Mutating a nanobody against a TonB-dependent receptor

The target was a TonB-dependent receptor from Alphaproteobacteria, possibly a single domain of it: MRASSTDPLSQFTVDVVFFSGTEQFATETYQVSATTWYMAEQQALHMSVGSAYDNSRIPDLSRTANVRAA

The starting nanobody, numbered sequentially rather than by an antibody scheme, was: EVQLVESGGGLVQAGGSLRLSCAASGFTVSSYTMGWYRQAPGKQRVVVASIFTNGNTFYPDSVKGRFTISRDNAKNTVYLQMNSLKPEDTAVYYCAKIDTRRGFRVTHWGQGTQVTVSS

The predicted pose of the binder on its target:
Amino acid sequence: MRASSTDPLSQFTVDVVFFSGTEQFATETYQVSATTWYMAEQQALHMSVGSAYDNSRIPDLSRTANVRAA
Amino acid sequence: EVQLVESGGGLVQAGGSLRLSCAASGFTVSSYTMGWYRQAPGKQRVVVASIFTNGNTFYPDSVKGRFTISRDNAKNTVYLQMNSLKPEDTAVYYCAKIDTRRGFRVTHWGQGTQVTVSS
């Protein structure tokens, strides 16, 4: 979801949790500037594509993002 | 078989424009989040645009206002319109199919298309 271009930016701490199938194996934390918590999660998910944990040898690789409570 | 084929890259002068295409087969582009990523030599692959199933888009600040992602469902093709290009936009650009139904998963990458922006 994209907020209005005039909305103020907030700082979010976002944990991206990596899975192989149903098994969690890593977490990376991102500091993200975004207009909403949802946009912060999306930005962190896309940033995590550059992570060392985004490895094609990991079976059934997936990830989720969670903004930490303020 | 899922395939993503990028095209439209090339050499362009700073300030110029290019339109990249990602022709998809084996799935319906409107059913998945689709993304454009780029990778400059020696750097990590980074997102430059994405389009969600509902049509909403995401852009990082570095390209916001200059790049536009769109899709043509009849042609099963995703586009990246790149305007006001700068030398720092030089990279290989990749199309990505992203499944969000069970977490966030990049399921497929295209082969990439080179974009070179000269000053």
């Amino acid at each position: 979801m994209r907020a209005s271009s005039t909305d103020p930016l907030s700082q979010f701490t976002v944990d991206v949790v990596f899975f192989s199938g149903t098994e969690q194996f890593a977490t990376e934390t991102y500091q993200v500037s975004a207009t909403t918590w949802y946009m912060a999660e999306q930005q962190a998910l896309h940033m995590s594509v550059g992570s060392a944990y985004d490895n094609s040898r990991i079976p059934d690789l997936s990830r989720t993002a969670n903004v930490r409570a303020a | 078989e899922v395939q993503l084929v990028e095209s439209g890259g090339g050499l362009v002068q700073a300030g110029g424009s290019l339109r990249l295409s990602c022709a998809a087969s084996g799935f319906t582009v409107s059913s998945y989040t689709m993304g454009w990523y780029r990778q400059a030599p020696g750097k990590q692959r980074v997102v430059v645009a994405s389009i969600f199933t509902n049509g909403n888009t995401f852009y990082p600040d570095s390209v916001k206002g200059r790049f536009t992602i769109s899709r043509d469902n009849a042609k099963n093709t995703v586009y990246l319109q790149m305007n006001s290009l700068k030398p720092e936009d030089t990279a290989v650009y990749y199309c990505a199919k992203i499944d969000t139904r069970r977490g966030f998963r990049v399921t497929h990458w295209g082969q990439g298309t080179q974009v070179t922006v000269s000053s």

The site comprised a target helix, including M39, Q42, Q43, H46 and V49, and a strand, L61 to R63, preceded by loop residue D60. The nanobody laid its framework and CDR2 against the helix, while CDR3 reached both helix and strand. All structures and outcomes here were computed rather than measured, and real binding may differ.

The first round paired F58->H in CDR2 with I98->V in CDR3, and ranked worse than the start. F58 had rested on target M39 and Q43, while I98 only grazed H46. The variant could not be placed reliably, and either loss of hydrophobic surface might have been responsible.

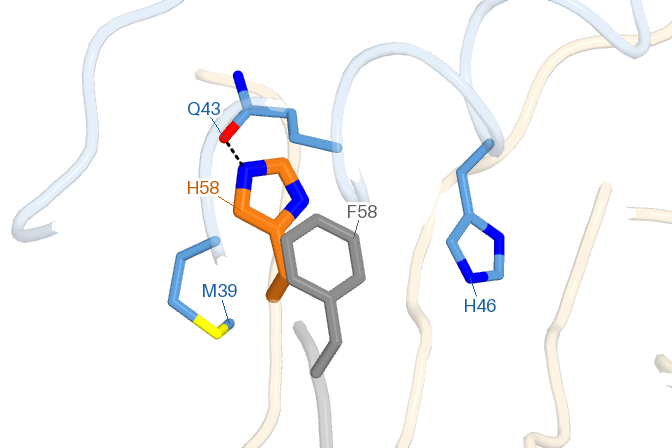
F58->H beside target M39, Q43 and H46, with the old side chain gray, the new one orange and target residues blue. Only one of the repeated predictions is pictured each time, with dashes for its possible hydrogen bonds; only those that persist from model to model count as bonds in the text.

T33->S in CDR1 with F104->W in CDR3 ranked far better and became the incumbent. Like the phenylalanine, W104 lay against target L45, H46, V49 and R63 and formed a main-chain hydrogen bond with R63. Binder S50 and F52 gained packing against target H46, although hydrogen bonds from binder 104 to the R63 side chain and from binder R105 to target L61 disappeared. Position 33 made no steady contact, so a better fit of the larger indole seemed the likelier cause, but neither mutation was tested alone.

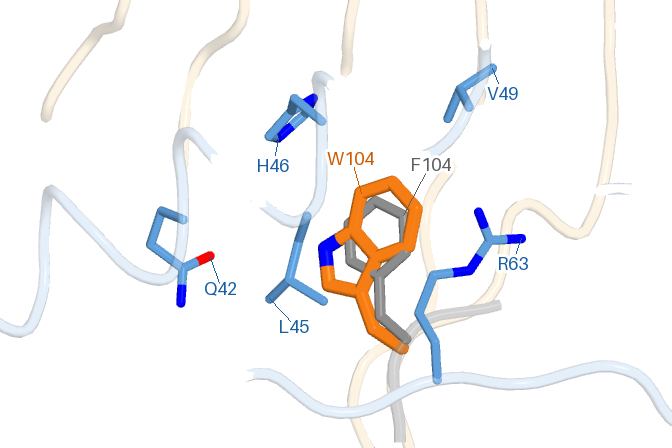
F104->W among target Q42, L45, H46, V49 and R63.

With R105->Y in CDR3, predicted affinity was far lower. The arginine had formed a salt bridge with target D60 and leaned on S62. Tyrosine lacks that positive charge, which may be why no dependable binding mode emerged.

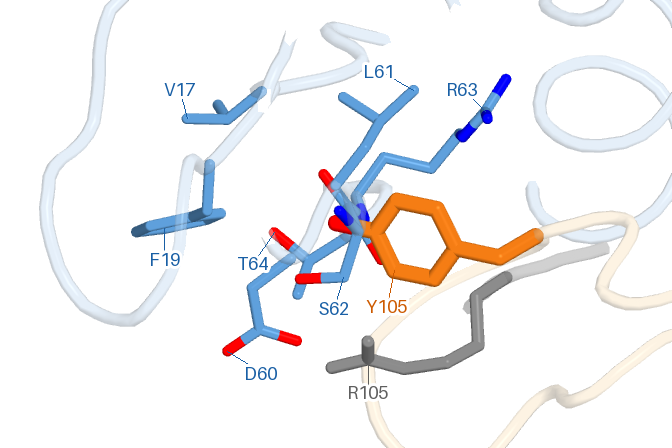
R105->Y, laid onto the earlier design's pose, near target D60 through T64.

Combining N56->M in CDR2 with R105->L also underperformed badly in silico, leaving the complex uncertain. N56 had only brushed target M1, R2 and M39. Loss of the salt bridge to D60 was again the natural suspect, though the methionine could have contributed.

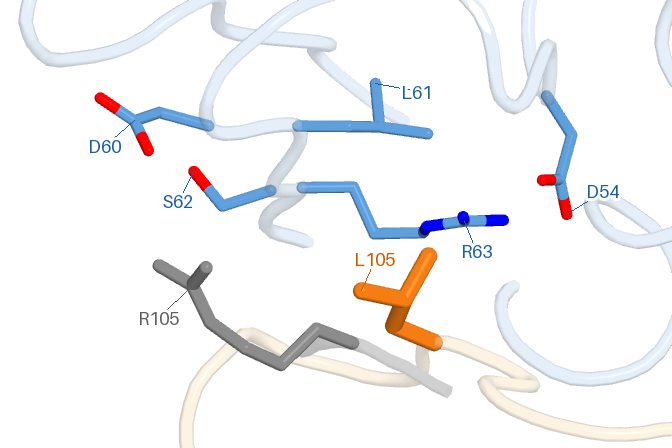
R105->L near target D54 and D60 through R63.

M34->N in CDR1 ranked better and was carried forward. Neither side chain had more than marginal contact with target H46, but neighbouring binder S33 gained a hydrogen bond to that histidine. Position 34 usually points into a nanobody's core, so the mutation may have acted indirectly by shifting CDR1.

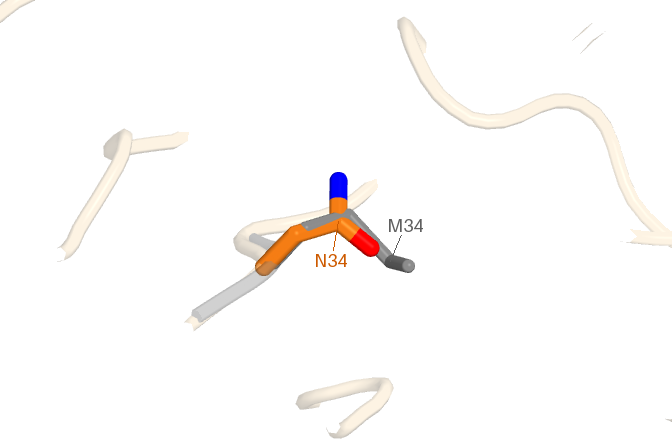
M34->N, with no target residue close enough to be drawn.

Next, W104->D gave far lower predicted affinity. The indole had covered target L45, H46, V49 and R63, and the variant had no trustworthy placement. A short, charged side chain was presumably a poor match for this largely nonpolar patch, even with an arginine nearby.

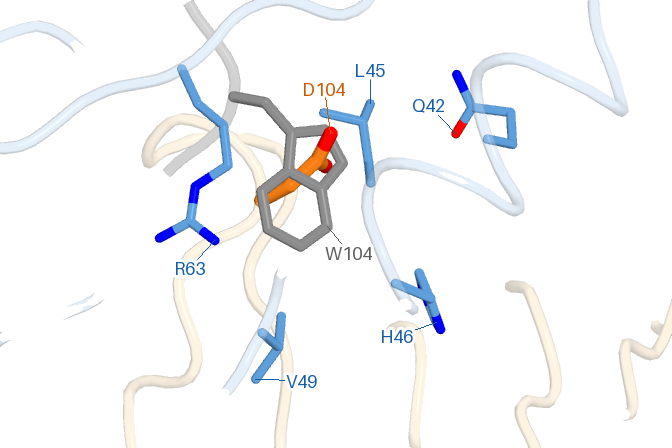
W104->D among target L45, H46, V49 and R63.

S50->A in CDR2 ranked far worse than the incumbent. The serine had both touched target H46 and hydrogen-bonded to it, and the alanine variant could not be positioned with confidence. Since the two differ only by a hydroxyl, that group appeared to matter greatly.

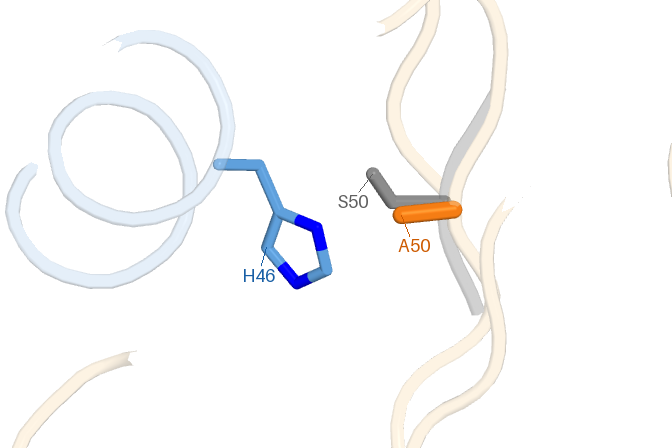
S50->A, laid onto the earlier design's pose, beside target H46.

S50->L likewise underperformed by a wide margin in silico, with no reliable complex. Leucine offered more nonpolar surface but no hydrogen bond to target H46, suggesting that bulk could not replace the serine's polar contact.

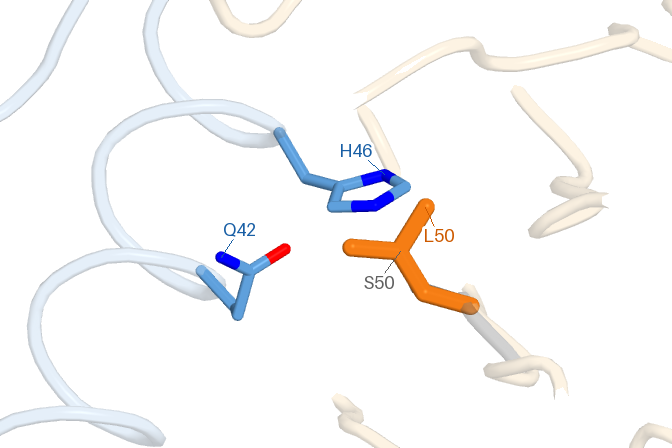
S50->L, superposed on the earlier design's pose, near target Q42 and H46.

Predicted affinity was lower with I98->H. The new histidine packed against target H46, which isoleucine had only skimmed, but binder S33 and framework Y37 lost their hydrogen bonds to it. The added contact seemed to disturb a more valuable polar network.

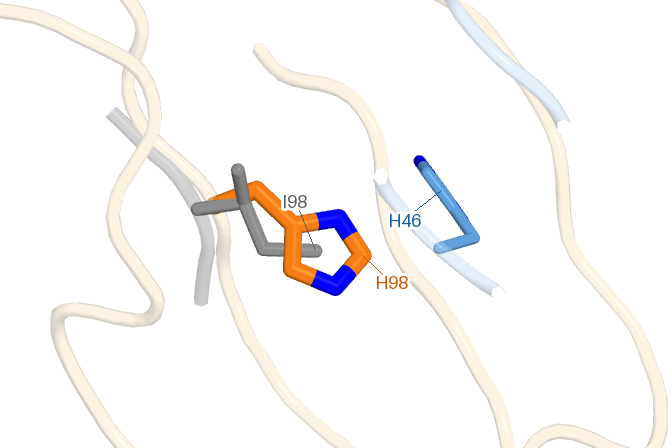
I98->H beside target H46.

N54->F in CDR2 ranked about level with the incumbent and was not kept. The asparagine had glancing contacts with target M1, R2 and Y38, and the phenylalanine merely skirted Y38, apparently burying too little surface to matter.

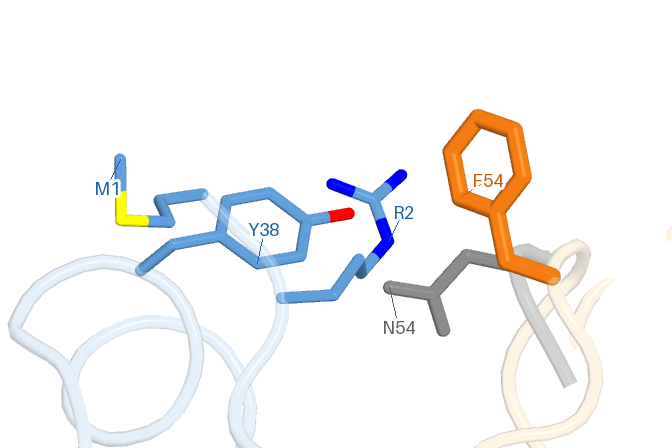
N54->F near target M1, R2 and Y38.

D99->S in CDR3 outperformed the incumbent in silico and replaced it. Neither residue held a steady contact with the target, so the contacts did not explain the gain. An effect on loop shape or overall charge was possible.

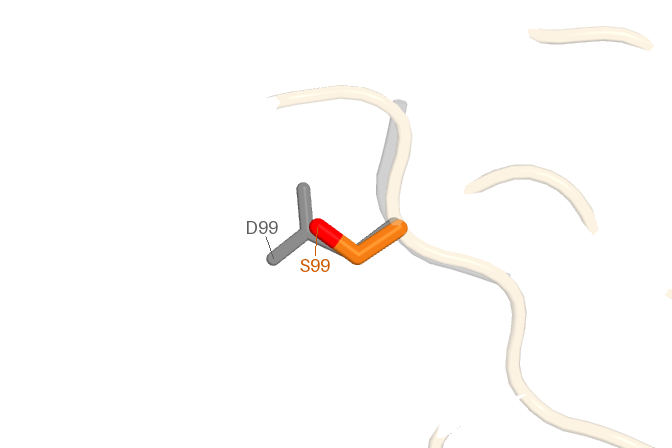
D99->S, with no target residue near enough to show.

F58->H together with W104->A ranked far worse, and its binding mode was unresolved. In the incumbent, F58 lay on target Q43 and M47, while W104 spanned helix and strand. Removing the indole probably cost much of that packing, but the round could not separate the two mutations.

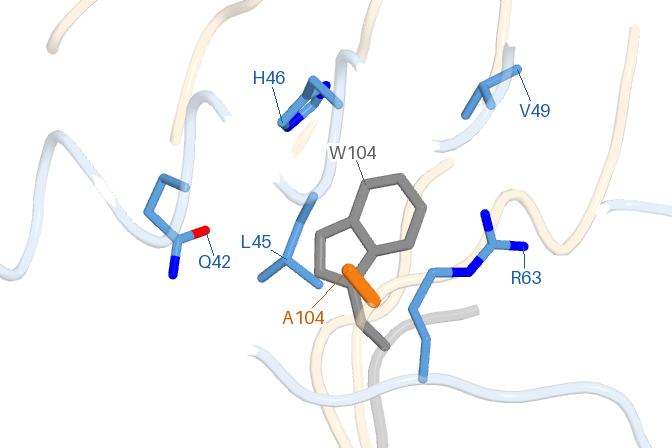
W104->A, laid onto the earlier design's pose, among target L45, H46, V49 and R63.

For S50->Y, predicted affinity was far lower, and no convincing complex formed. Tyrosine has a hydroxyl but holds it much farther from the backbone. Taken with alanine and leucine, this suggested that the contact with target H46 needed both small size and hydrogen bonding.

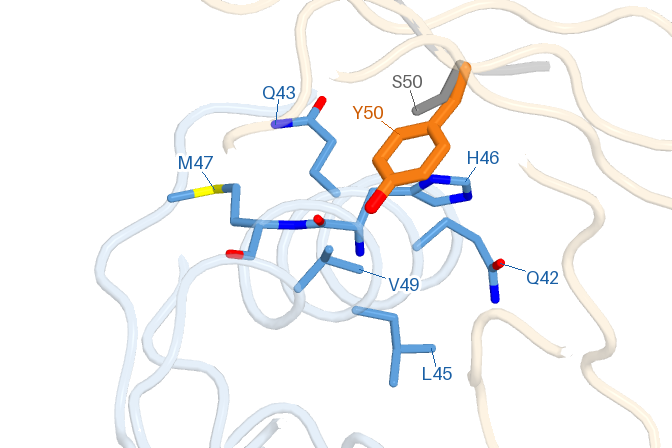
S50->Y, superposed on the earlier design's pose, near target Q42, Q43, H46 and M47.

F58->Q with G103->H in CDR3 underperformed heavily in silico. Q58 traded packing on target M47 for M39, stayed against Q43 and hydrogen-bonded to the helix. H103 reached target F19, S62 and T64, with a hydrogen bond to S62, where glycine had hardly met the strand. Binder Q44 also gained packing on target G50. However, binder F52, N54 and N56 lost their packing on target Q43, Y38 and M39, respectively. Loosening CDR2 may have outweighed the gains, and either mutation could have caused it.

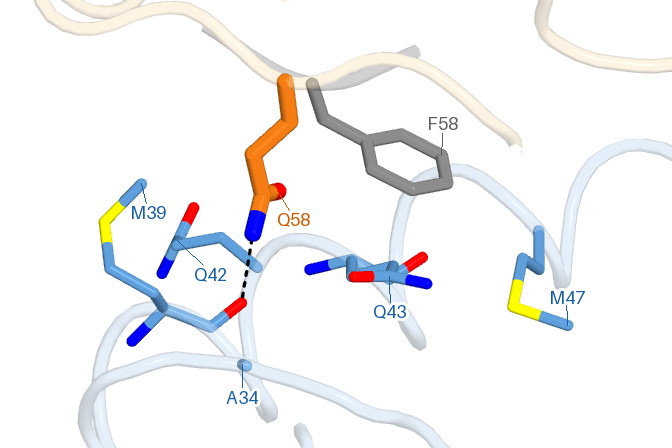
F58->Q near target M39, Q42, Q43 and M47.

W104->Y ranked far worse, with no secure placement to replace the contacts on target L45, H46, V49 and R63. Aromaticity alone was evidently insufficient. Since phenylalanine had occupied this patch at the start, tyrosine's hydroxyl may have been a liability alongside its smaller ring.

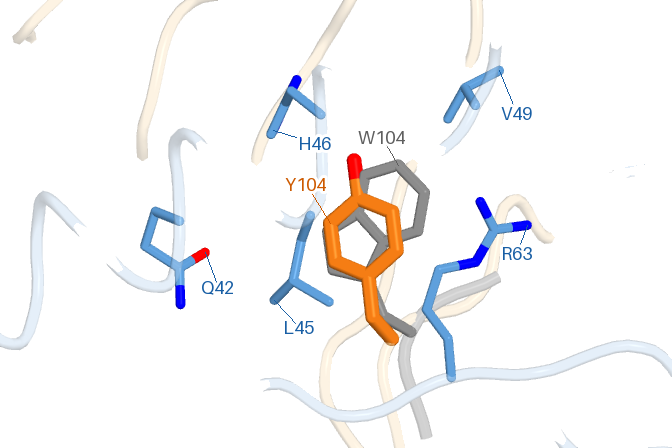
W104->Y among target L45, H46, V49 and R63.

G103->P produced much lower predicted affinity. Proline pressed on target S62, which glycine had only grazed, and binder I98 gained packing on H46, but binder F52 and N54 lost theirs on target Q43 and Y38. The same losses had accompanied H103, suggesting that glycine's small size or flexibility let CDR2 and CDR3 seat together.

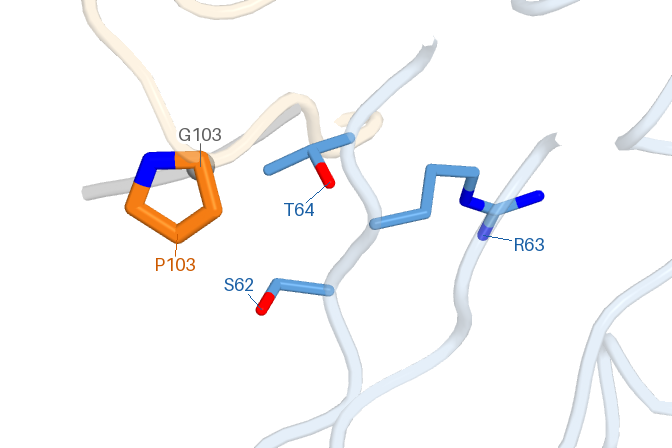
G103->P beside target S62, R63 and T64.

F58->Y left predicted affinity essentially unchanged, and the incumbent stayed. Tyrosine kept the packing on target Q43 but not M47. Preserving the six-membered aromatic ring may have been enough here.

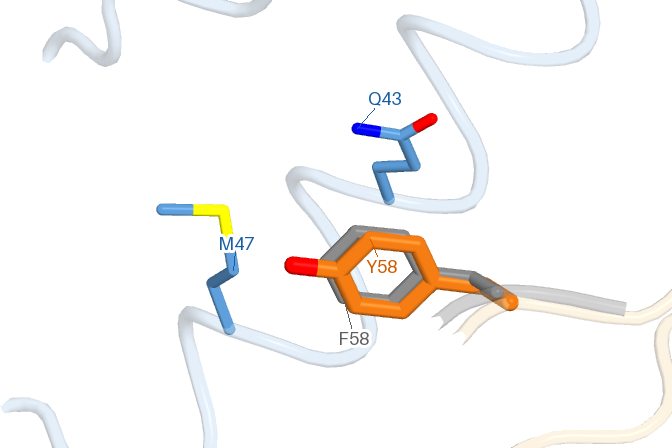
F58->Y beside target Q43 and M47.

N56->D performed comparably to the incumbent in silico and was not adopted. Both side chains rested on target M39, so this contact seemed to depend more on shape than on charge.

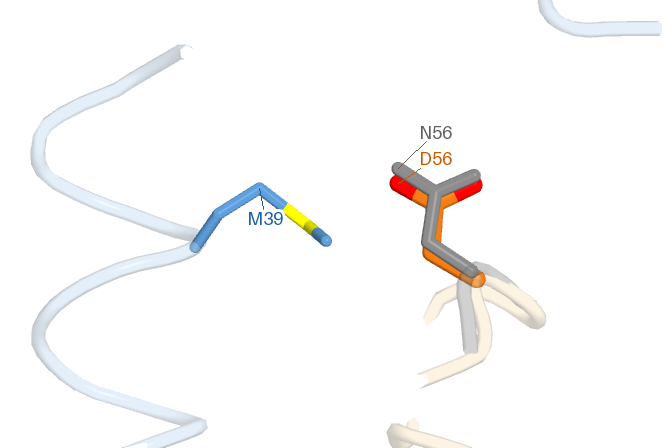
N56->D beside target M39.

The best design carried T33->S, M34->N, D99->S and F104->W, ranked far better than the start, and had a confidently predicted interface: EVQLVESGGGLVQAGGSLRLSCAASGFTVSSYSNGWYRQAPGKQRVVVASIFTNGNTFYPDSVKGRFTISRDNAKNTVYLQMNSLKPEDTAVYYCAKISTRRGWRVTHWGQGTQVTVSS

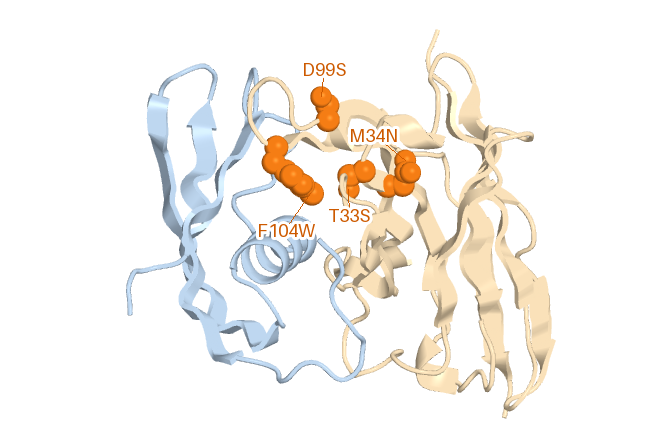
The whole final complex, with the target pale blue, the binder pale orange and side chains that differ from the start as orange spheres.

The predictions favored a binder that surrounded target H46 with hydrogen bonds from S33, Y37 and S50, with a small hydroxyl-bearing side chain at 50 especially important. They favored tryptophan at binder 104, between the helix and target R63, and arginine at 105 opposite target D60. Binder V47, F52, F58 and W109 supplied nonpolar packing along the helix, with tyrosine tolerated at 58 and some latitude at the peripheral positions 54 and 56. Binder N34 and S99 helped despite little or no direct contact. The changes to avoid, on this computed evidence, were enlarging S50 or removing its hydroxyl, shrinking W104, neutralizing R105, replacing G103, and adding contacts at the expense of the hydrogen bonds to target H46 or the packing of CDR2.